# Mutating a minibinder against a Pseudomonas ASCH domain-containing protein

The target is an ASCH domain-containing protein from Pseudomonas.

Target sequence: MTLEYLAQLLHDHFQPKARDITRFAGTGCSFEDWFNWEQFSAFTAKGFECQPKPAYRTVFEQHELALLGDLIIYGKEGTPWLVETSLVHGYTQDKWRAKIIADREKLQRAEGTGVRKVQLLLMCSDAEQYLQKTWAYWFEAMPFWSTPDAITCFGDGEQGEVCMLFWQVQ

Starting binder: MVEEFVEIVREVLEEEGLDLDDFEDAIERIREEAEEEGGDSLSPKEFRRIVFKQRGYFFIISPFLFFKILEKLLKRAEEFKAAR

Computed backbone of the complex, before any changes:
């Protein structure tokens, strides 16, 4: 499994759900748990072993890491993939930046060599007005950010627009 | 190779209904950096990185549109190289 395969698999699963995603975002409530369970469903439907809420101490064999992740996907003969997801929608304002930073720091603290670490950012169109004012500055203000390693976008102006941005974290 | 990738930028911007006059400086910076970083050997992923680096010139469009454009640029650049 490659990052491109992972991104395409999630694209195919979530593309028909673009309207649901933007409606959930419009409530102002977090839907991260739903999104993580949907990722679980997408990967298991393709025959991958997955575990929600993996313990970092177990995954990285680092006893001191008292942290939980969002999802781990085990390749049939490949390196496991740990995915941390952050949501960006208009209700949460600057709170999404703090969540994204915290998730990056979690991934960077885990230095085990056998696990591919992915940060996934889900952006929904209800955040567009807020994001449009700050998005380029936001990326410039966080020097640990690079060009996303994979990008997939779907939906439209009627259903709502969704972008998923992926980084492999070292 | 750089001019073909730059033409792909123009084509994608026009397809999205954008006025090329608004992006002339961005396009020129992209061309300059693409020549410096790889010229004829530039990969599609390297080209996308160069366009992302110039994101400051794209403040007038939404981030959703910008990332949609980035993905289209990569796919077309990959198709162009695969056809060669």
């Amino acid at each position: 499994m490659t990052l491109e395969y992972l991104a395409q698999l999630l694209h195919d699963h979530f593309q028909p759900k673009a309207r649901d995603i933007t409606r959930f975002a419009g409530t102002g409530c977090s839907f991260e748990d739903w999104f993580n369970w949907e990722q679980f469903s997408a990967f298991t439907a393709k025959g991958f072993e997955c575990q929600p809420k993996p313990a970092y101490r177990t995954v990285f064999e680092q006893h001191e890491l008292a942290l939980l992740g969002d999802l781990i996907i085990y390749g049939k003969e490949g390196t496991p993939w740990l995915v941390e997801t952050s949501l960006v929608h208009g209700y949460t304002q600057d709170k999404w930046r703090a969540k994204i930073i915290a998730d990056r720091e979690k991934l960077q603290r885990a230095e085990g060599t056998g696990v591919r670490k992915v940060q996934l950012l889900l952006m929904c169109s209800d955040a567009e007005q807020y994001l449009q004012k700050t998005w380029a500055y936001w990326f410039e203000a966080m020097p640990f950010w690079s060009t996303p390693d994979a990008i997939t976008c779907f939906g439209d102006g009627e259903q709502g627009e969704v972008c998923m941005l992926f980084w492999q974290v070292q | 190779m750089v001019e073909e990738f730059v033409e792909i930028v123009r084509e994608v911007l026009e397809e999205e209904g954008l006025d090329l006059d608004d992006f002339e400086d961005a396009i020129e910076r992209i061309r300059e950096e693409a020549e410096e970083e790889g010229g004829d050997s530039l990969s599609p992923k390297e080209f996308r990185r160069i366009v992302f680096k110039q994101r400051g010139y794209f403040f007038i469009i939404s981030p959703f549109l910008f990332f949609k454009i980035l993905e289209k640029l990569l796919k077309r650049a990959e198709e162009f190289k695969a056809a060669r």

All structures and binding effects here are model predictions, and experiments might show something different.

## F59E and F64I

What happens when two binder phenylalanines, in a loop and helix 4, become glutamate and isoleucine? The pair is predicted to stabilize the complex and becomes the current lead. Phe59 only grazes target Gln132, whereas Glu59 hydrogen-bonds to the target backbone at Trp135, Ala136 and Tyr137. A helix begins there, and its exposed amides plausibly suit a carboxylate. Ile64 covers less surface than Phe64, retaining target Met123 and Cys124. Neither mutation can be credited alone.

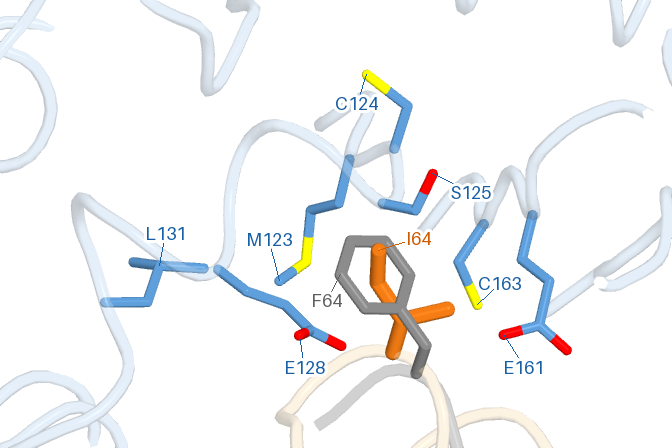
F64I, with the old side chain gray, the new one orange, and target residues including Met123 and Cys124 blue. Each close-up shows one of several predicted models, with close polar atoms joined by dashes; the text goes by what most predictions agree on, which may be fewer bonds.

## F52H

Can histidine replace phenylalanine in binder helix 3? Here it is predicted to be severely damaging. Phe52 rests against target Phe139 and Ser146 through Pro148, while the variant cannot be placed reliably, leaving no new contacts to interpret.

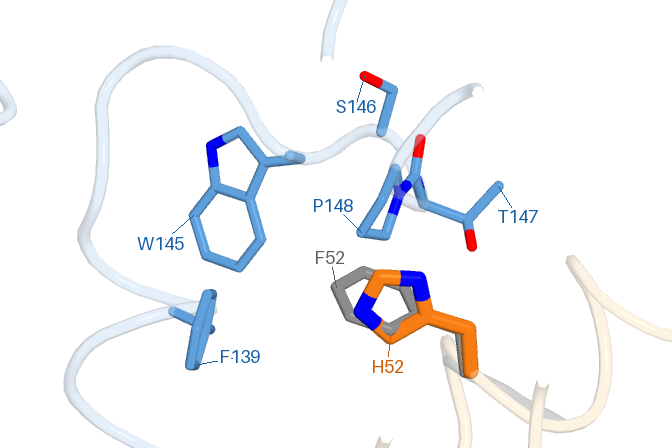
F52H overlaid on the earlier pose, near target Phe139, Thr147 and Pro148.

## R55M and E59F

Do hydrophobic replacements in helix 3 and the loop help? They make a poorer predicted binder. Met55 loses arginine's hold on target Trp135, Ala136 and Phe139. Phe59 bonds to Trp135 through its own backbone, but its ring cannot reproduce glutamate's hydrogen bonds.

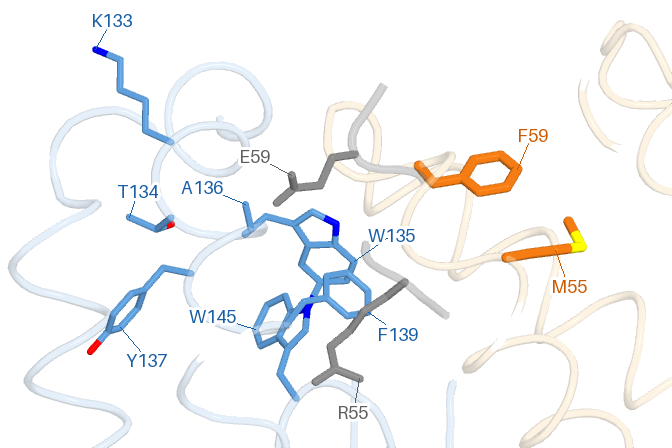
R55M and E59F beside target Trp135, Ala136 and Tyr137.

## R48K and I64V

What about conservative swaps in helices 3 and 4? They are predicted to be tolerated, but bring no gain and are dropped. Lys48 bonds to the target backbone at Pro148 instead of Asp149, and Val64 adds target Glu161. Losses elsewhere, including binder Lys45's salt bridge to target Glu4, may offset this.

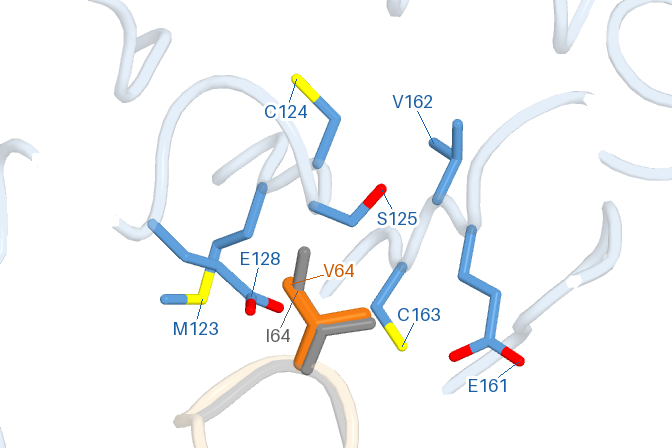
I64V near target Met123, Cys124 and Glu161.

## F58A and S62N

How does a smaller helix 3 residue fare alongside a loop asparagine? The variant is inferior by the score. Ala58 engages target Trp135 and Asn62 preserves serine's hydrogen bond to target Glu128. However, binder Glu59 loses its bond to Trp135, which may outweigh the gains.

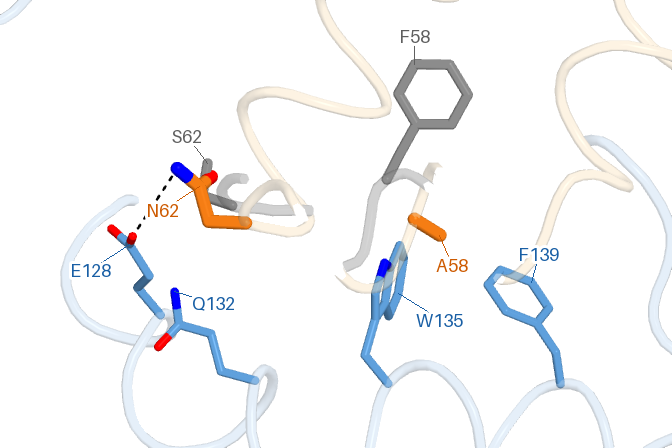
F58A and S62N with target Glu128 and Trp135.

## R48Q and R55E

Can helix 3 give up two arginines? This step is predicted to be advantageous, and both mutations join the current lead. Gln48 gives up a hydrogen bond to target Asp149's backbone, which binder Lys45 takes over. Glu55 trades a bond to target Ala136 for one to target Trp145, against which binder Phe52 and Phe67 now settle. Engaging that tryptophan may compensate for placing Glu55 near the target's similarly charged Glu140.

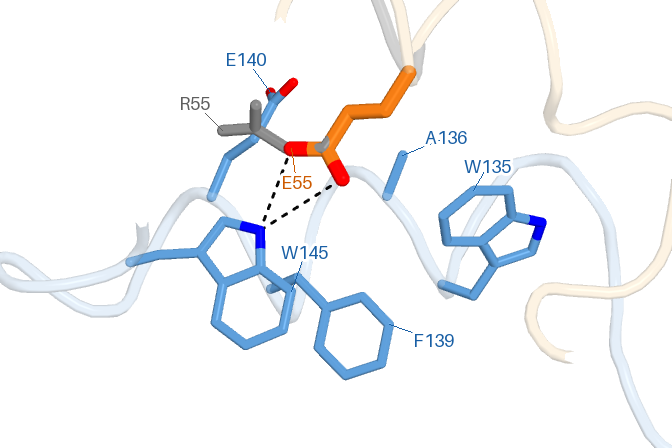
R55E among target Trp135, Glu140 and Trp145.

## P63V

Does helix 4 need its proline? Apparently not: valine is level by the score, so Pro63 stays. Both compact, nonpolar side chains touch target Met123 and Trp135.

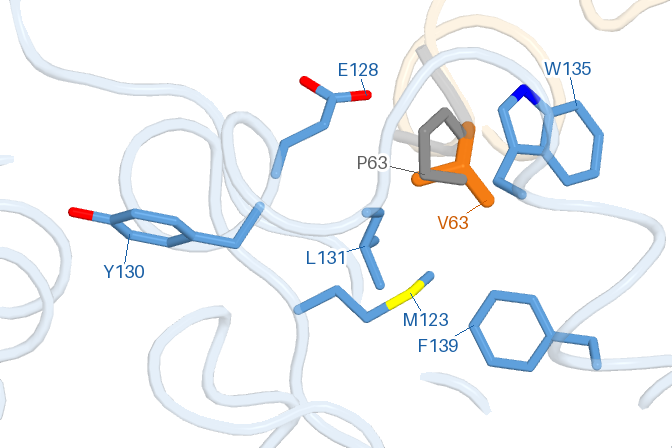
P63V beside target Met123 and Trp135.

## E59F and K68G

What if the loop regains phenylalanine while helix 4 takes a glycine? The combination is predicted to destabilize the complex. Phe59 lacks glutamate's bonds to the target backbone at Ala136 and Tyr137. Gly68 forfeits lysine's salt bridge to target Glu161 and may also loosen the helix.

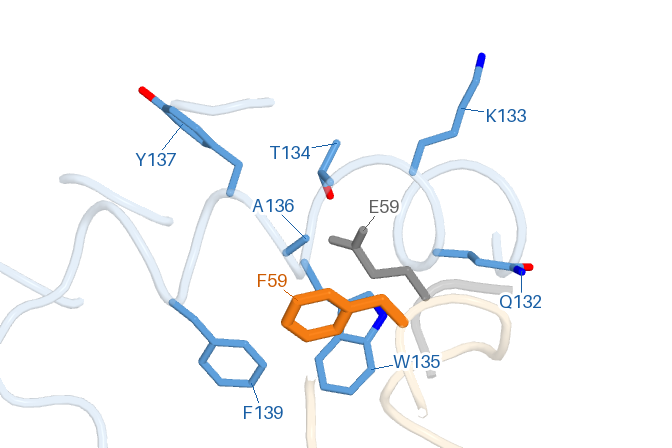
E59F near target Trp135, Ala136 and Tyr137.

## F52E

Would glutamate suit position 52 in helix 3? It yields a far poorer predicted binder, with no dependable docking arrangement. Phe52 lies along target Trp145 through Pro148, a surface that probably prefers a ring to a negative charge.

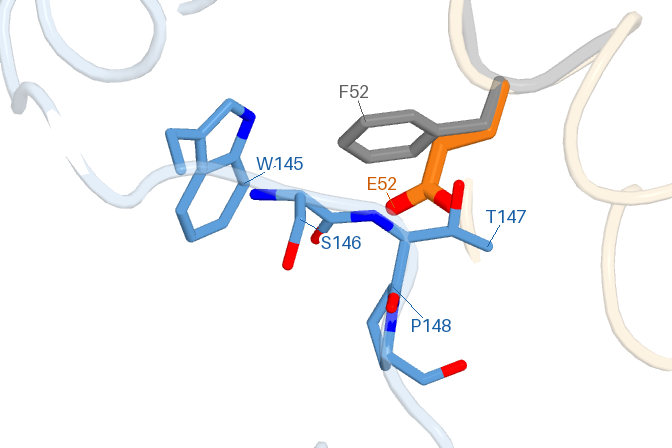
F52E superimposed on the earlier pose, beside target Trp145 through Pro148.

## F52H and P63M

How does histidine at 52 fare now, paired with methionine in helix 4? The pair is predicted to be tolerated, leaving the current lead unchanged. His52 keeps much of phenylalanine's packing and hydrogen-bonds to target Trp145 and Thr147. Met63 reaches beyond proline's contacts to target Val88, Leu131 and Phe139. Either that reach or the intervening R48Q and R55E could explain the contrast with F52H earlier.

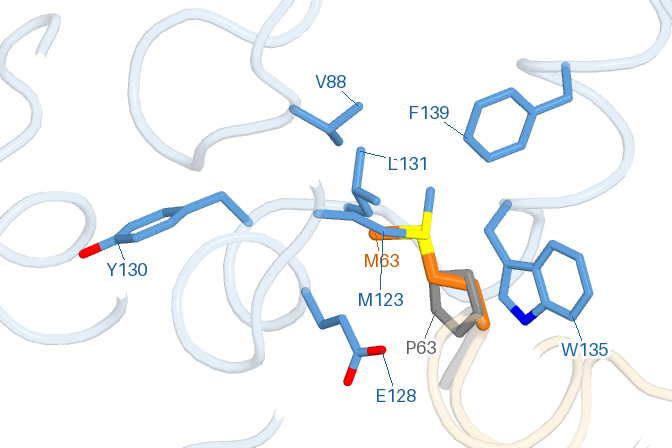
P63M among target Val88, Met123, Leu131 and Trp135.

## Q48A and I61V

Can side chains in helix 3 and the loop be trimmed? Doing so is predicted to destabilize the complex greatly. Ala48 loses only glancing contacts, but Val61 lacks Ile61's backbone bond to target Trp135, and binder Lys45 and Glu55 lose hydrogen bonds too. The original residues may help position their neighbours.

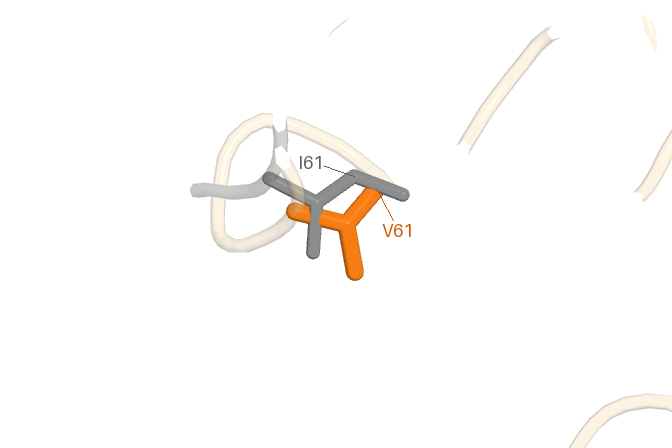
I61V, with no target residue close enough to draw.

## K45F and I60L

What does an aromatic in helix 3 do alongside a loop leucine? The result is inferior by the score. Phe45 cannot supply lysine's hydrogen bond to target Asp149's backbone. Neither residue at 60 contacts the target consistently, though an indirect effect remains possible.

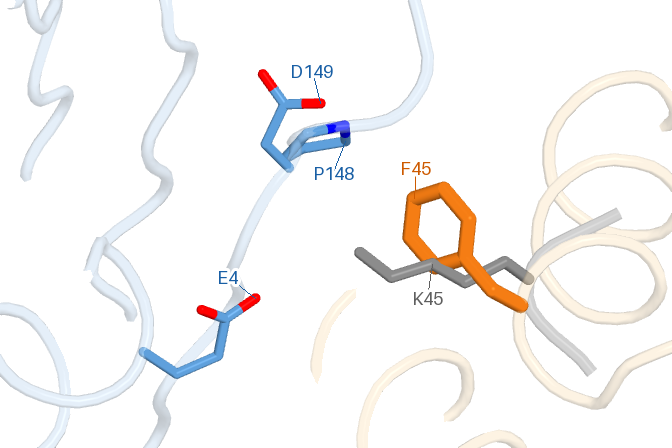
K45F near target Glu4, Pro148 and Asp149.

## I64V and F66L

Will smaller hydrophobic residues serve in helix 4? Together they are predicted to be highly damaging. Val64 exchanges target Ser125 for Glu161, while Leu66 loses phenylalanine's contact with target Trp135. Since I64V appears in an earlier tolerated pair, the missing ring is the likelier cause.

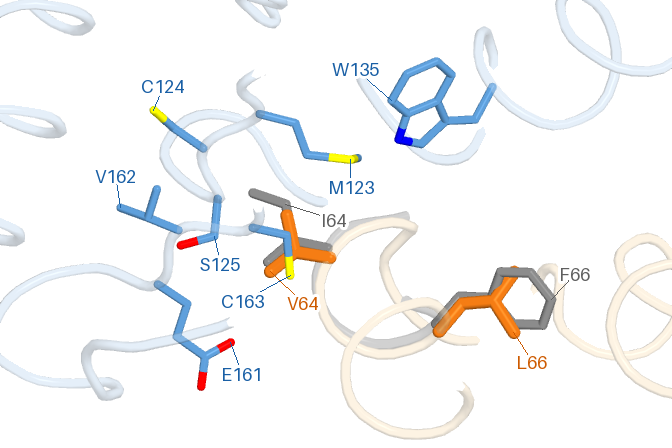
I64V and F66L with target Met123, Trp135 and Glu161.

## G56H

What if a helix 3 glycine gains a side chain? Histidine gives a better predicted binder and enters the current lead. Gly56 hardly reaches the target, whereas His56 lies against its Ala136, Tyr137 and Glu140 and hydrogen-bonds to that glutamate. It seems to fill unused space while giving the acid a partner.

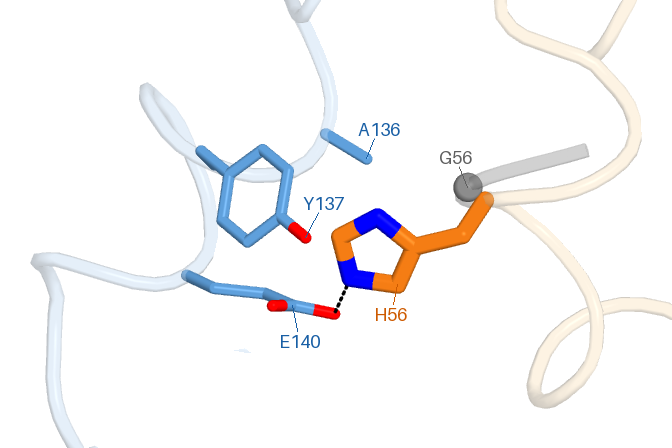
G56H beside target Ala136, Tyr137 and Glu140.

## S62Y and F67M

How about tyrosine in the loop and methionine in helix 4? This step is far inferior by the score. Tyr62 touches target Glu128 without serine's hydrogen bond. Met67 gains target Cys163 but loses Phe67's contacts with Met123 and Pro148, suggesting a broad ring spans this patch better.

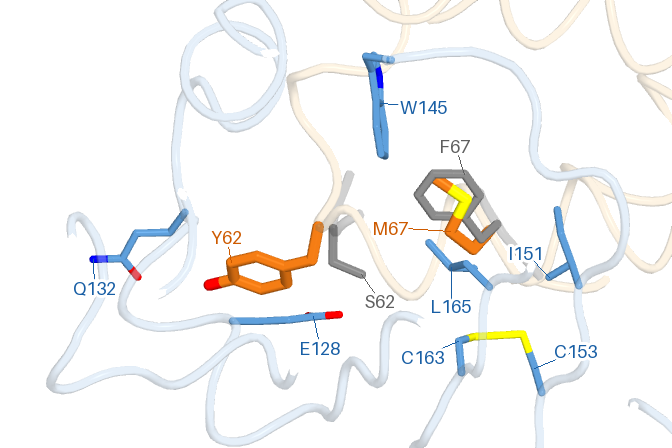
S62Y and F67M near target Glu128, Trp145 and Ile151.

## P63K

Can lysine take proline's place in helix 4? The mutation is predicted to destabilize the complex sharply. Lys63 keeps target Trp135 but loses Met123, and binder Glu55 sheds contacts as well. With valine and methionine present in tolerated variants, charge in a nonpolar site is the likely problem.

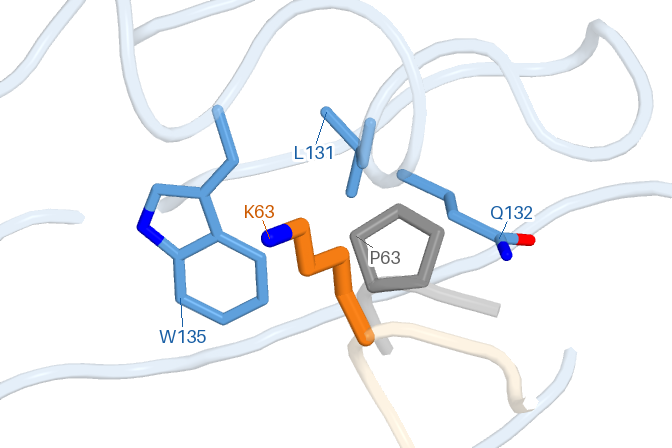
P63K, with the old binder laid onto the new pose, near target Leu131, Gln132 and Trp135.

## R48Q, R55E, G56H, F59E and F64I together

The best design carries these five mutations and is a far better predicted binder than the start.

Final binder: MVEEFVEIVREVLEEEGLDLDDFEDAIERIREEAEEEGGDSLSPKEFQRIVFKQEHYFEIISPILFFKILEKLLKRAEEFKAAR

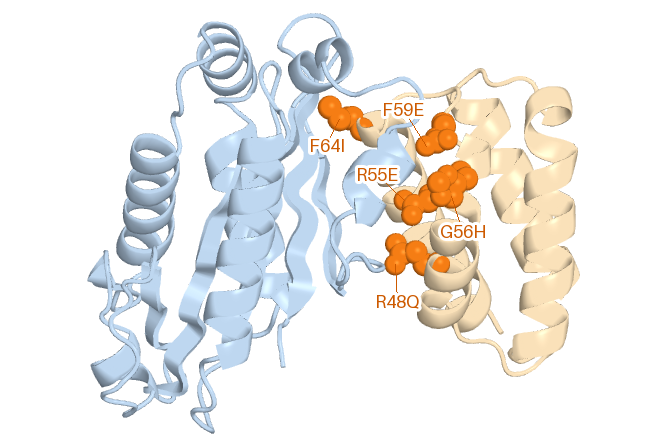
The final complex, with the target pale blue, the binder pale orange and mutated side chains as orange spheres.

## What this target wants

The predictions favor a hydrophobic centre: binder Phe52 along target Trp145 through Pro148, Phe66 against target Trp135, and Phe67 across target Met123, Trp145 and Ile151. Binder positions 63 and 64 suit nonpolar side chains beside Met123.

Around that centre, they favor hydrogen bonds from binder to target: Lys45 to Asp149's backbone, Glu55 to Trp145, His56 to Glu140, Glu59 to the backbone around Ala136, and Ser62 to Glu128.

They argue most directly against glutamate at binder position 52 and lysine at 63, while histidine at 52 depends on context. Paired mutations also suggest avoiding hydrophobic replacements at 45, 55 and 59, trimming 48 and 61 together, and removing the rings at 66 and 67.